The target is the NIF system FeS cluster assembly NifU N-terminal domain-containing protein from unclassified Candidatus Rokubacteria, possibly just one domain of it.

Target sequence: MMREPDGVGEGEYPECMDLARVYLRVRRGRVVEARFQSYGCGPTIATSSAGTELITGAPLEELVELSSARVERAVGGLPEDRAHAAEVVSAAIRAAARDALGRMGRT

Starting minibinder sequence: SKSDRYKIKAELIEVKNGKRFYDLAVLDKNGKVVGSLSNIPLGPKYIPHEEIVDLMLSGKKKELVEKLQ

Backbone model:
Amino acid sequence: MMREPDGVGEGEYPECMDLARVYLRVRRGRVVEARFQSYGCGPTIATSSAGTELITGAPLEELVELSSARVERAVGGLPEDRAHAAEVVSAAIRAAARDALGRMGRT
Amino acid sequence: SKSDRYKIKAELIEVKNGKRFYDLAVLDKNGKVVGSLSNIPLGPKYIPHEEIVDLMLSGKKKELVEKLQ
């Protein structure tokens, strides 16, 4: 949860009901703070933490294309049956970055 | 496994002096919190789901906090 975020995004994996929500604060087109809320298995929690650390300082334009593989590397790898955690978190980050860019275009 | 019946909820609560602090809860199949940690540091280190659940349920909260850093 973040007061007055500049971008918000969610990712989910319906088969496991895993969810990640990412909040961004942006200045000059770069993420200056990222926070998360997540619900699911332990790998989704660790991956959310690693993913939000990964993107701090990054330009929004890079984040709209952030791959699940990049997030998986940031958490130090995932077992194959838990690889969905990286997709859930990377989807949330991509959505938050698109939301932030959309808000900037409206102002 | 039996640990799969539990879900884990986490939220970044505070960033203080460059450190990130989290609330973490383990919930049973009915959504009841069966254990929680407040205002703990959480590193990007992977830990298996079963290990988080087992440590929480056995009351080994200090050990769990150390492993989560």

All structures and binding effects here are computed, not measured, and may be mistaken.

## Variant 1

Q: How would you characterise the impact of binder replacements I8V and E11L on the bound state?

A: It is predicted to be destabilised. Both lie in the first strand. Neither the start nor this variant docks reliably, so contacts cannot explain the decline. The start remains the running best.

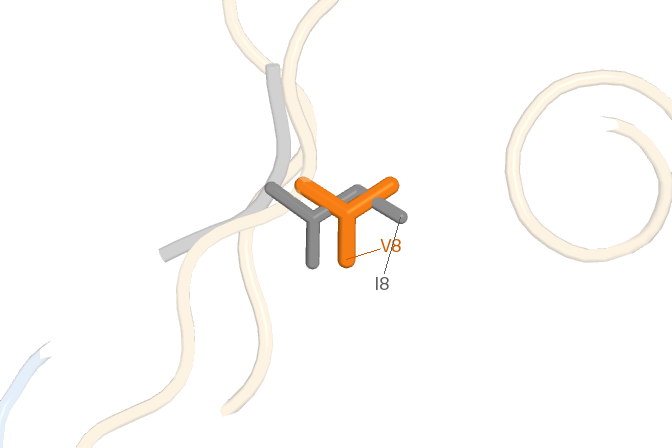
I8V in an overlay of the two binders, with old side chain gray, new orange, and no target residue (otherwise blue) near enough to draw. Dashes in these pictures mark polar contacts in a single prediction; some don't hold up in repeat predictions, and the text doesn't count them.

## Variant 2

Q: Is binding diminished with E11K, L12V and I13D?

A: Yes, predicted binding is diminished. This stretch of the first strand has a charge reversed, a hydrophobic side chain shortened and another made acidic. Its placement on the target stays uncertain, and the start is retained.

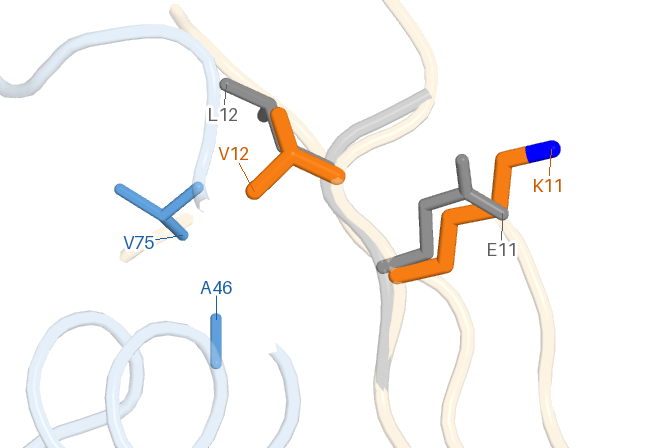
L12V and E11K, old binder overlaid on the new pose, with target A46 and V75.

## Variant 3

Q: Are A10D and R20K expected to increase affinity?

A: No; a decrease is expected. The first strand gains an acid and the second swaps one basic residue for another. With no dependable docking, the cause is unclear. Neither is kept.

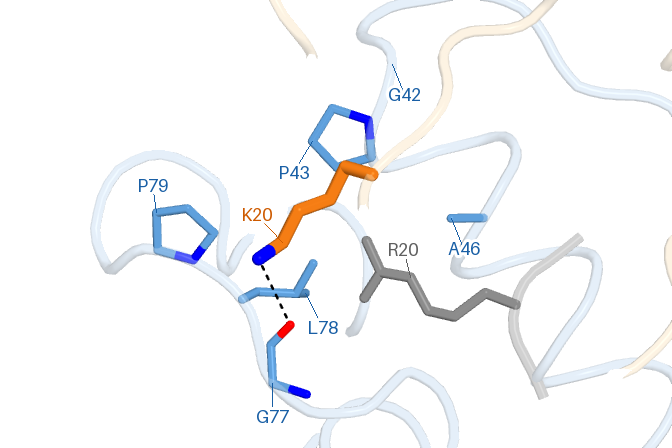
R20K, old binder overlaid on the new pose, with target P43, A46 and L78.

## Variant 4

Q: Can I order A10M with R20L without worrying about losing binding?

A: No, predicted binding drops. Hydrophobic side chains at these same positions also fail to settle the binder on the target, so the start stays.

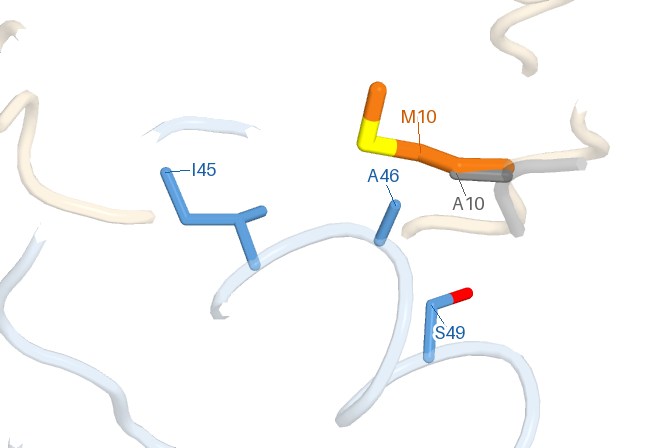
A10M, old binder overlaid on the new pose, with target I45, A46 and S49.

## Variant 5

Q: How do L27F and G35V affect the bound state?

A: Its predicted stability is about unaltered. F27, in the second strand, now rests against target Y39, while V35, in the third, finds no lasting partner. The aromatic contact brings no clear benefit, and neither replacement is kept.

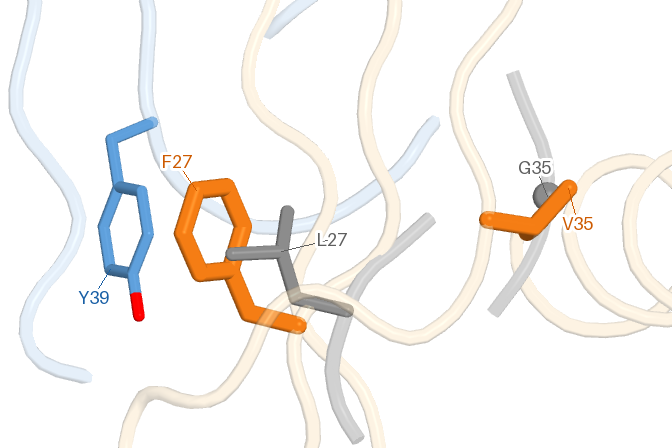
L27F and G35V with target Y39.

## Variant 6

Q: Is binding diminished with E11D, I52F and E66L?

A: No; it is predicted to be enhanced. The binder now has a defined position. D11 lies against target Q37 and hydrogen-bonds to it and to the target M1 backbone. F52, in the first helix, meets target I45, a suitably hydrophobic partner. L66, in the second helix, makes no lasting contact. The credit cannot be divided, and all three enter the new running best.

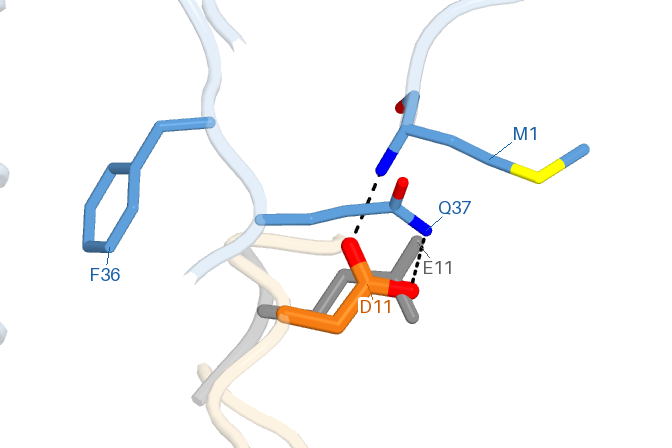
E11D with target M1, F36 and Q37.

## Variant 7

Q: Are K9F, D11E and H49D expected to increase affinity?

A: No; a large decrease is expected, and reliable docking is lost. In the running best, K9 grazes target S38 and Y39, D11 bonds to M1 and Q37, and H49, in the first helix, lies against target C41 and hydrogen-bonds to the G42 backbone. Aspartate may be a poor substitute for that ring, but its effect is not isolated. Variant 6 stays.

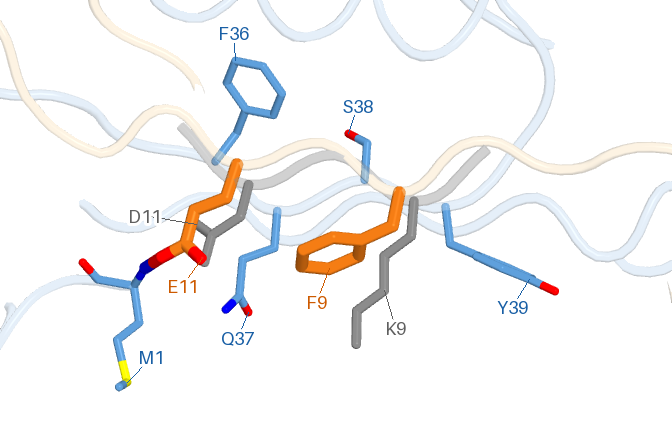
D11E and K9F with target M1, Q37, S38 and Y39.

## Variant 8

Q: Can I order L12A, I47V and E50A without risking binding?

A: No, binding is predicted to drop. A12 keeps its backbone bond to target F36 and its contact with R35, and adds a backbone bond to M1, but loses leucine's packing against F36. Loop residue 47 now brushes only target P43, no longer G42, and helix residue 50 loses its faint contact with target R82.

Binder L42 and G43 gain contacts with target S49, and L42 with F36, while binder R20 loses its bonds to S49 and E53. Trimming side chains may cost more packing than the rearrangement recovers. Nothing is kept.

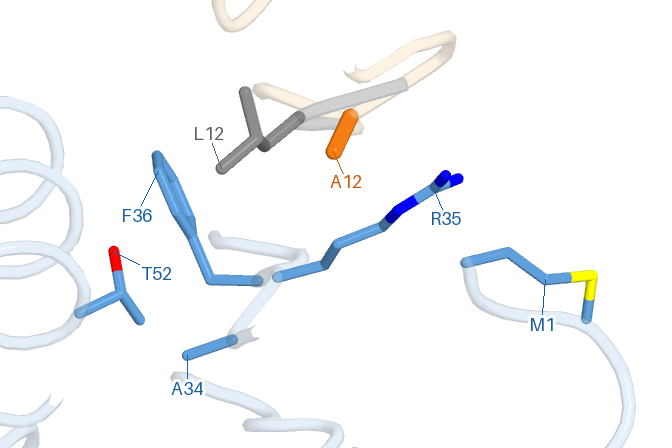
L12A with target M1, R35 and F36.

## Variant 9

Q: How would you characterise the impact of P44E and K62E on the bound state?

A: It is predicted to be greatly destabilised, with no clear docking left. Loop residue P44 had nestled against target S49, A50 and E53, whereas K62, in the second helix, had no steady partner. Glutamate at 44 plausibly loosens the loop and repels E53, though K62E may contribute. Both are discarded.

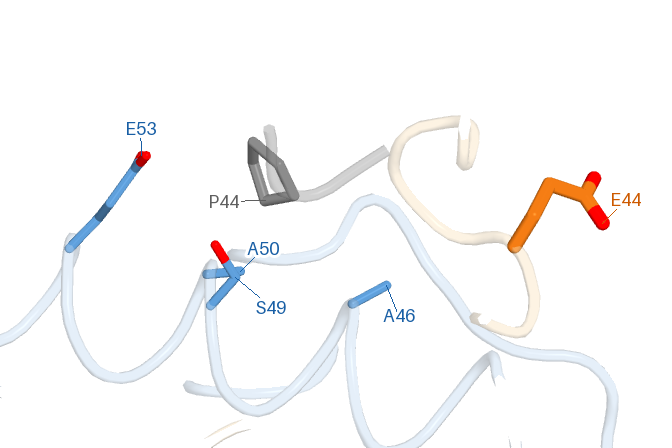
P44E, overlaid on the earlier pose, with target S49, A50 and E53.

## Variant 10

Q: Is binding diminished with Y6F and D11E?

A: No, predicted binding is essentially undiminished. E11 preserves aspartate's contacts with target M1 and Q37, and F6, in the first strand, merely skims target C41 where tyrosine had no steady contact. Either acid seems to serve at 11, which points to K9F or H49D in variant 7. The running best is unchanged.

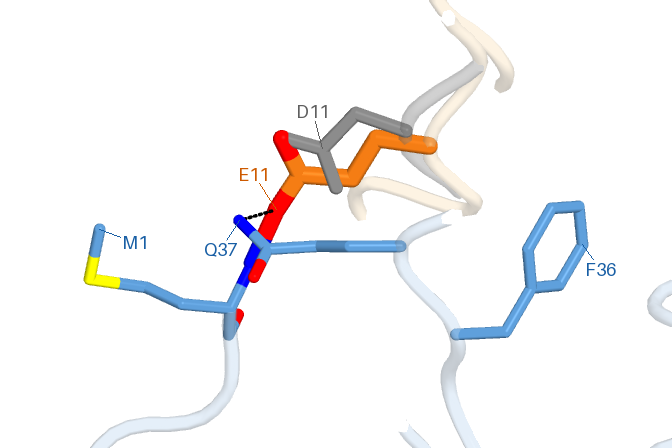
D11E with target M1, F36 and Q37.

## Variant 11

Q: Are K9F and E14K expected to increase affinity?

A: No; a steep decrease is expected, and docking becomes uncertain. Both first-strand residues had only light contacts, K9 with target S38 and Y39, and E14 with target R35. Lysine at 14 could repel R35, while K9F is shared with variant 7, making it suspect too. Neither is kept.

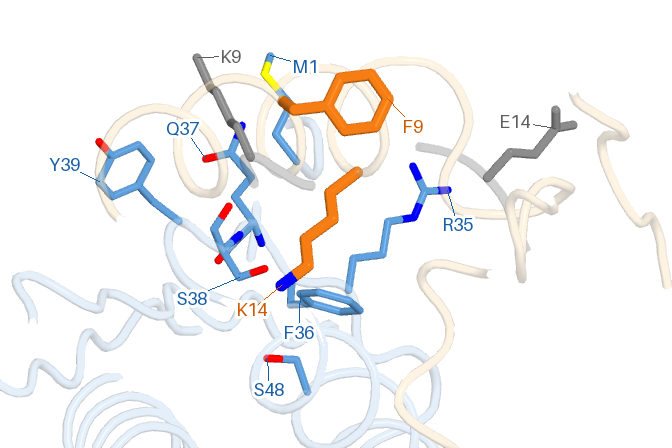
K9F and E14K, overlaid on the earlier pose, with target R35, S38 and Y39.

## Variant 12

Q: Can I order L12F with Y46V without worrying about losing binding?

A: Yes, predicted binding improves greatly. Loop residue Y46 had leaned on target P43, L78 and P79; valine keeps P43 and meets V75 instead, perhaps seating more snugly on this hydrophobic patch. F12 retains target R35 but gives up the packing and backbone bond with F36.

Elsewhere, binder K2 gains target E15 and binder H49 gains target R82. Binder R20 leaves target S49 and E53, and now bonds to T52 and the A34 backbone. Neither replacement is isolated; both join the new running best.

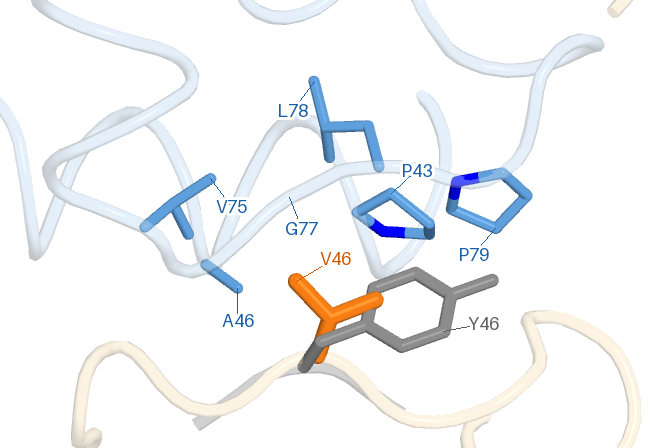
Y46V with target P43, V75, L78 and P79.

## Variant 13

Q: What do V46W and E50A do to the bound state?

A: They are predicted to destabilise it greatly. W46 keeps target P43 but trades V75 for A46, and alanine removes the salt bridge that binder E50 now makes with target R82. The K2 and H49 contacts gained in variant 12 vanish too. Excess bulk and the lost charge pair are both plausible causes. Variant 12 stays.

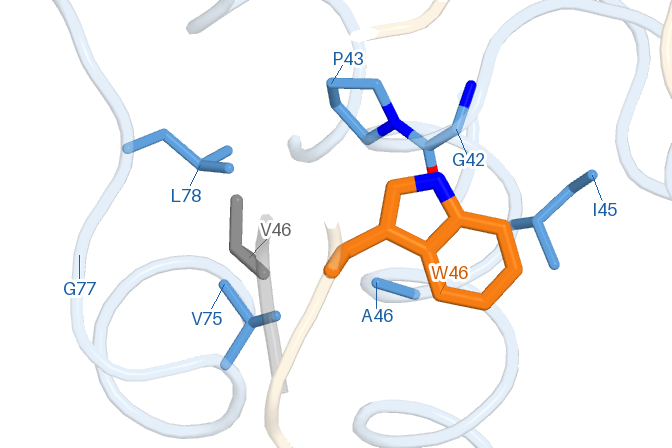
V46W with target P43, A46 and V75.

## Variant 14

Q: Is binding diminished with A10I, D11K and R20I?

A: Yes, sharply in the prediction, and the binder loses its defined position. A10 had paired with the target S38 backbone and touched I45, where isoleucine might crowd. D11K reverses the charge facing target Q37, and isoleucine cannot make R20's side-chain hydrogen bonds. Any of these could matter; none is kept.

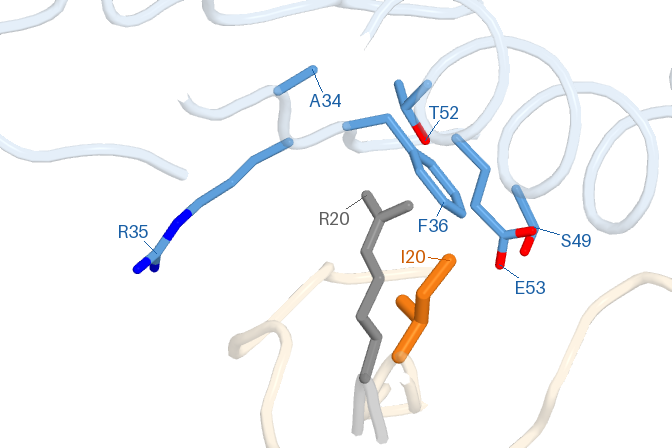
R20I, overlaid on the earlier pose, with target A34, T52 and E53.

## Variant 15

Q: Are K7E and Y22A expected to increase affinity?

A: No; a large decrease is expected. K7, in the first strand, had formed a salt bridge with target D18 and a hydrogen bond to the C16 backbone. Glutamate still lies along target Y39 and G40 but loses both bonds and sets a like charge beside D18. In the second strand, Y22A removes aromatic contact with target F36.

Binder D11 and F12 regain target M1 and F36 respectively, apparently too little to compensate. Both replacements are dropped.

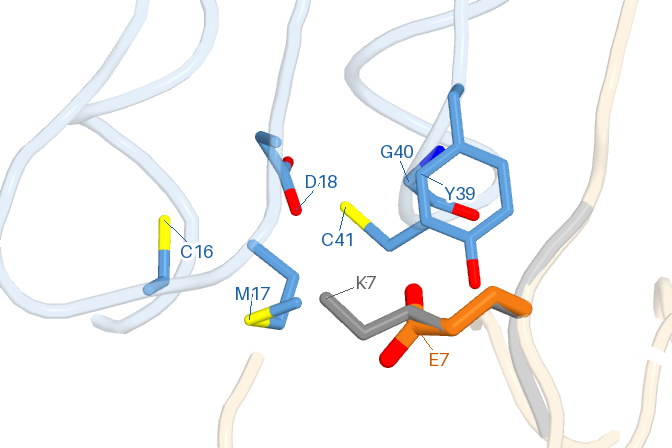
K7E with target C16, D18, Y39 and G40.

## Variant 16

Q: Can I order S1F with K2A without risking binding?

A: No, predicted binding falls steeply. At the binder's N-terminus, S1 had lightly touched target C16, R82 and H84; phenylalanine sits against C16 and D81. A2 only grazes target E15 and C16, where lysine had lain against E15. Losing a positive charge near that acid may matter, but these contacts hardly explain so large a fall. Neither is kept.

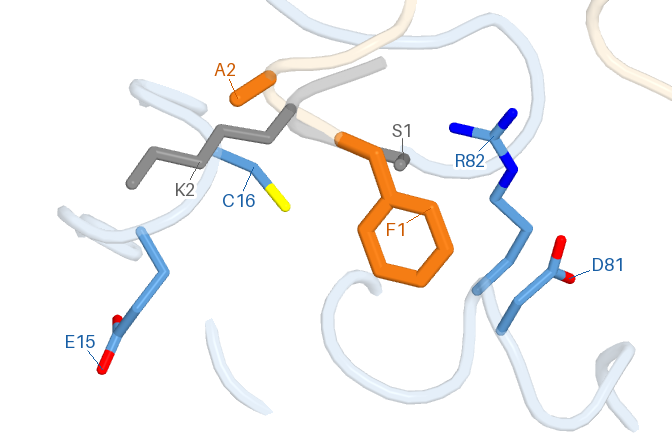
S1F and K2A with target E15, C16, D81 and R82.

## Variant 17

Q: How would you characterise the impact of I8V, D11V and P44A on the bound state?

A: It is predicted to be strongly destabilised, with no reliable placement. I8 had paired with the target G40 backbone and pressed against I45, D11 had bonded to target Q37, and P44 had covered target S49 and A50. Less packing, a lost polar group and a looser loop could each contribute. None is kept.

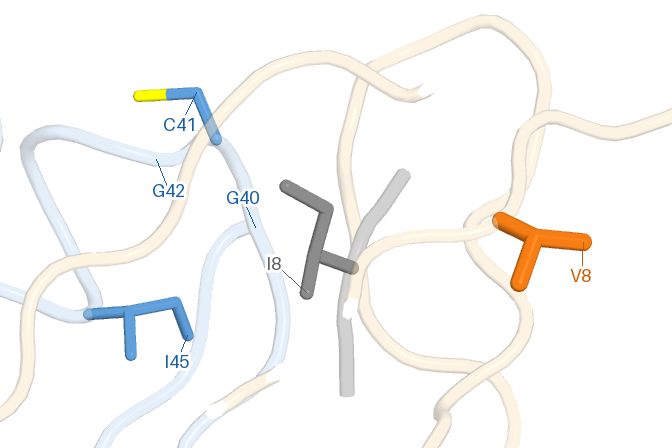
I8V, overlaid on the earlier pose, with target G40, C41, G42 and I45.

## The overall best

Variant 12 is the overall best, carrying E11D, L12F, Y46V, I52F and E66L. It has a confidently modelled interface and is predicted to bind far better than the start.

Final sequence: SKSDRYKIKADFIEVKNGKRFYDLAVLDKNGKVVGSLSNIPLGPKVIPHEEFVDLMLSGKKKELVLKLQ

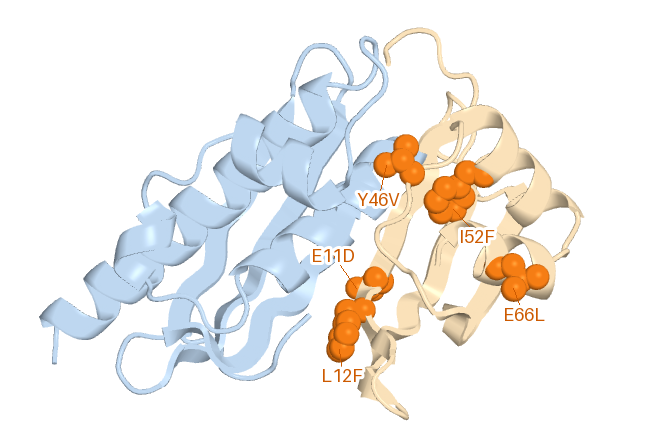
The final complex, target pale blue and binder pale orange, with side chains that differ from the start as orange spheres.

## What this target wants

The predictions favor a binder strand that pairs its backbone with target G40 and S38 through I8 and A10. Binder I8, A10 and L42 cover target I45, while binder F12, Y22 and F52 set rings against target R35, F36 and G42 respectively. The loop appears to suit compact nonpolar residues: P44 against target S49 and A50, and V46 against target P43 and V75.

Around this core, the models favor complementary polar groups: binder K7 opposite target D18, K2 near target E15, and D4 and E50 opposite target R82. An acid at binder position 11 bonds to target Q37, R20 to target A34 and T52, and H49 to the target G42 backbone.

They disfavor acids at binder positions 7, 44 and 49, phenylalanine at 9, tryptophan at 46, and trimming side chains at 2, 8, 22 and 50. Every variant combines replacements, so these single-position preferences remain inferences.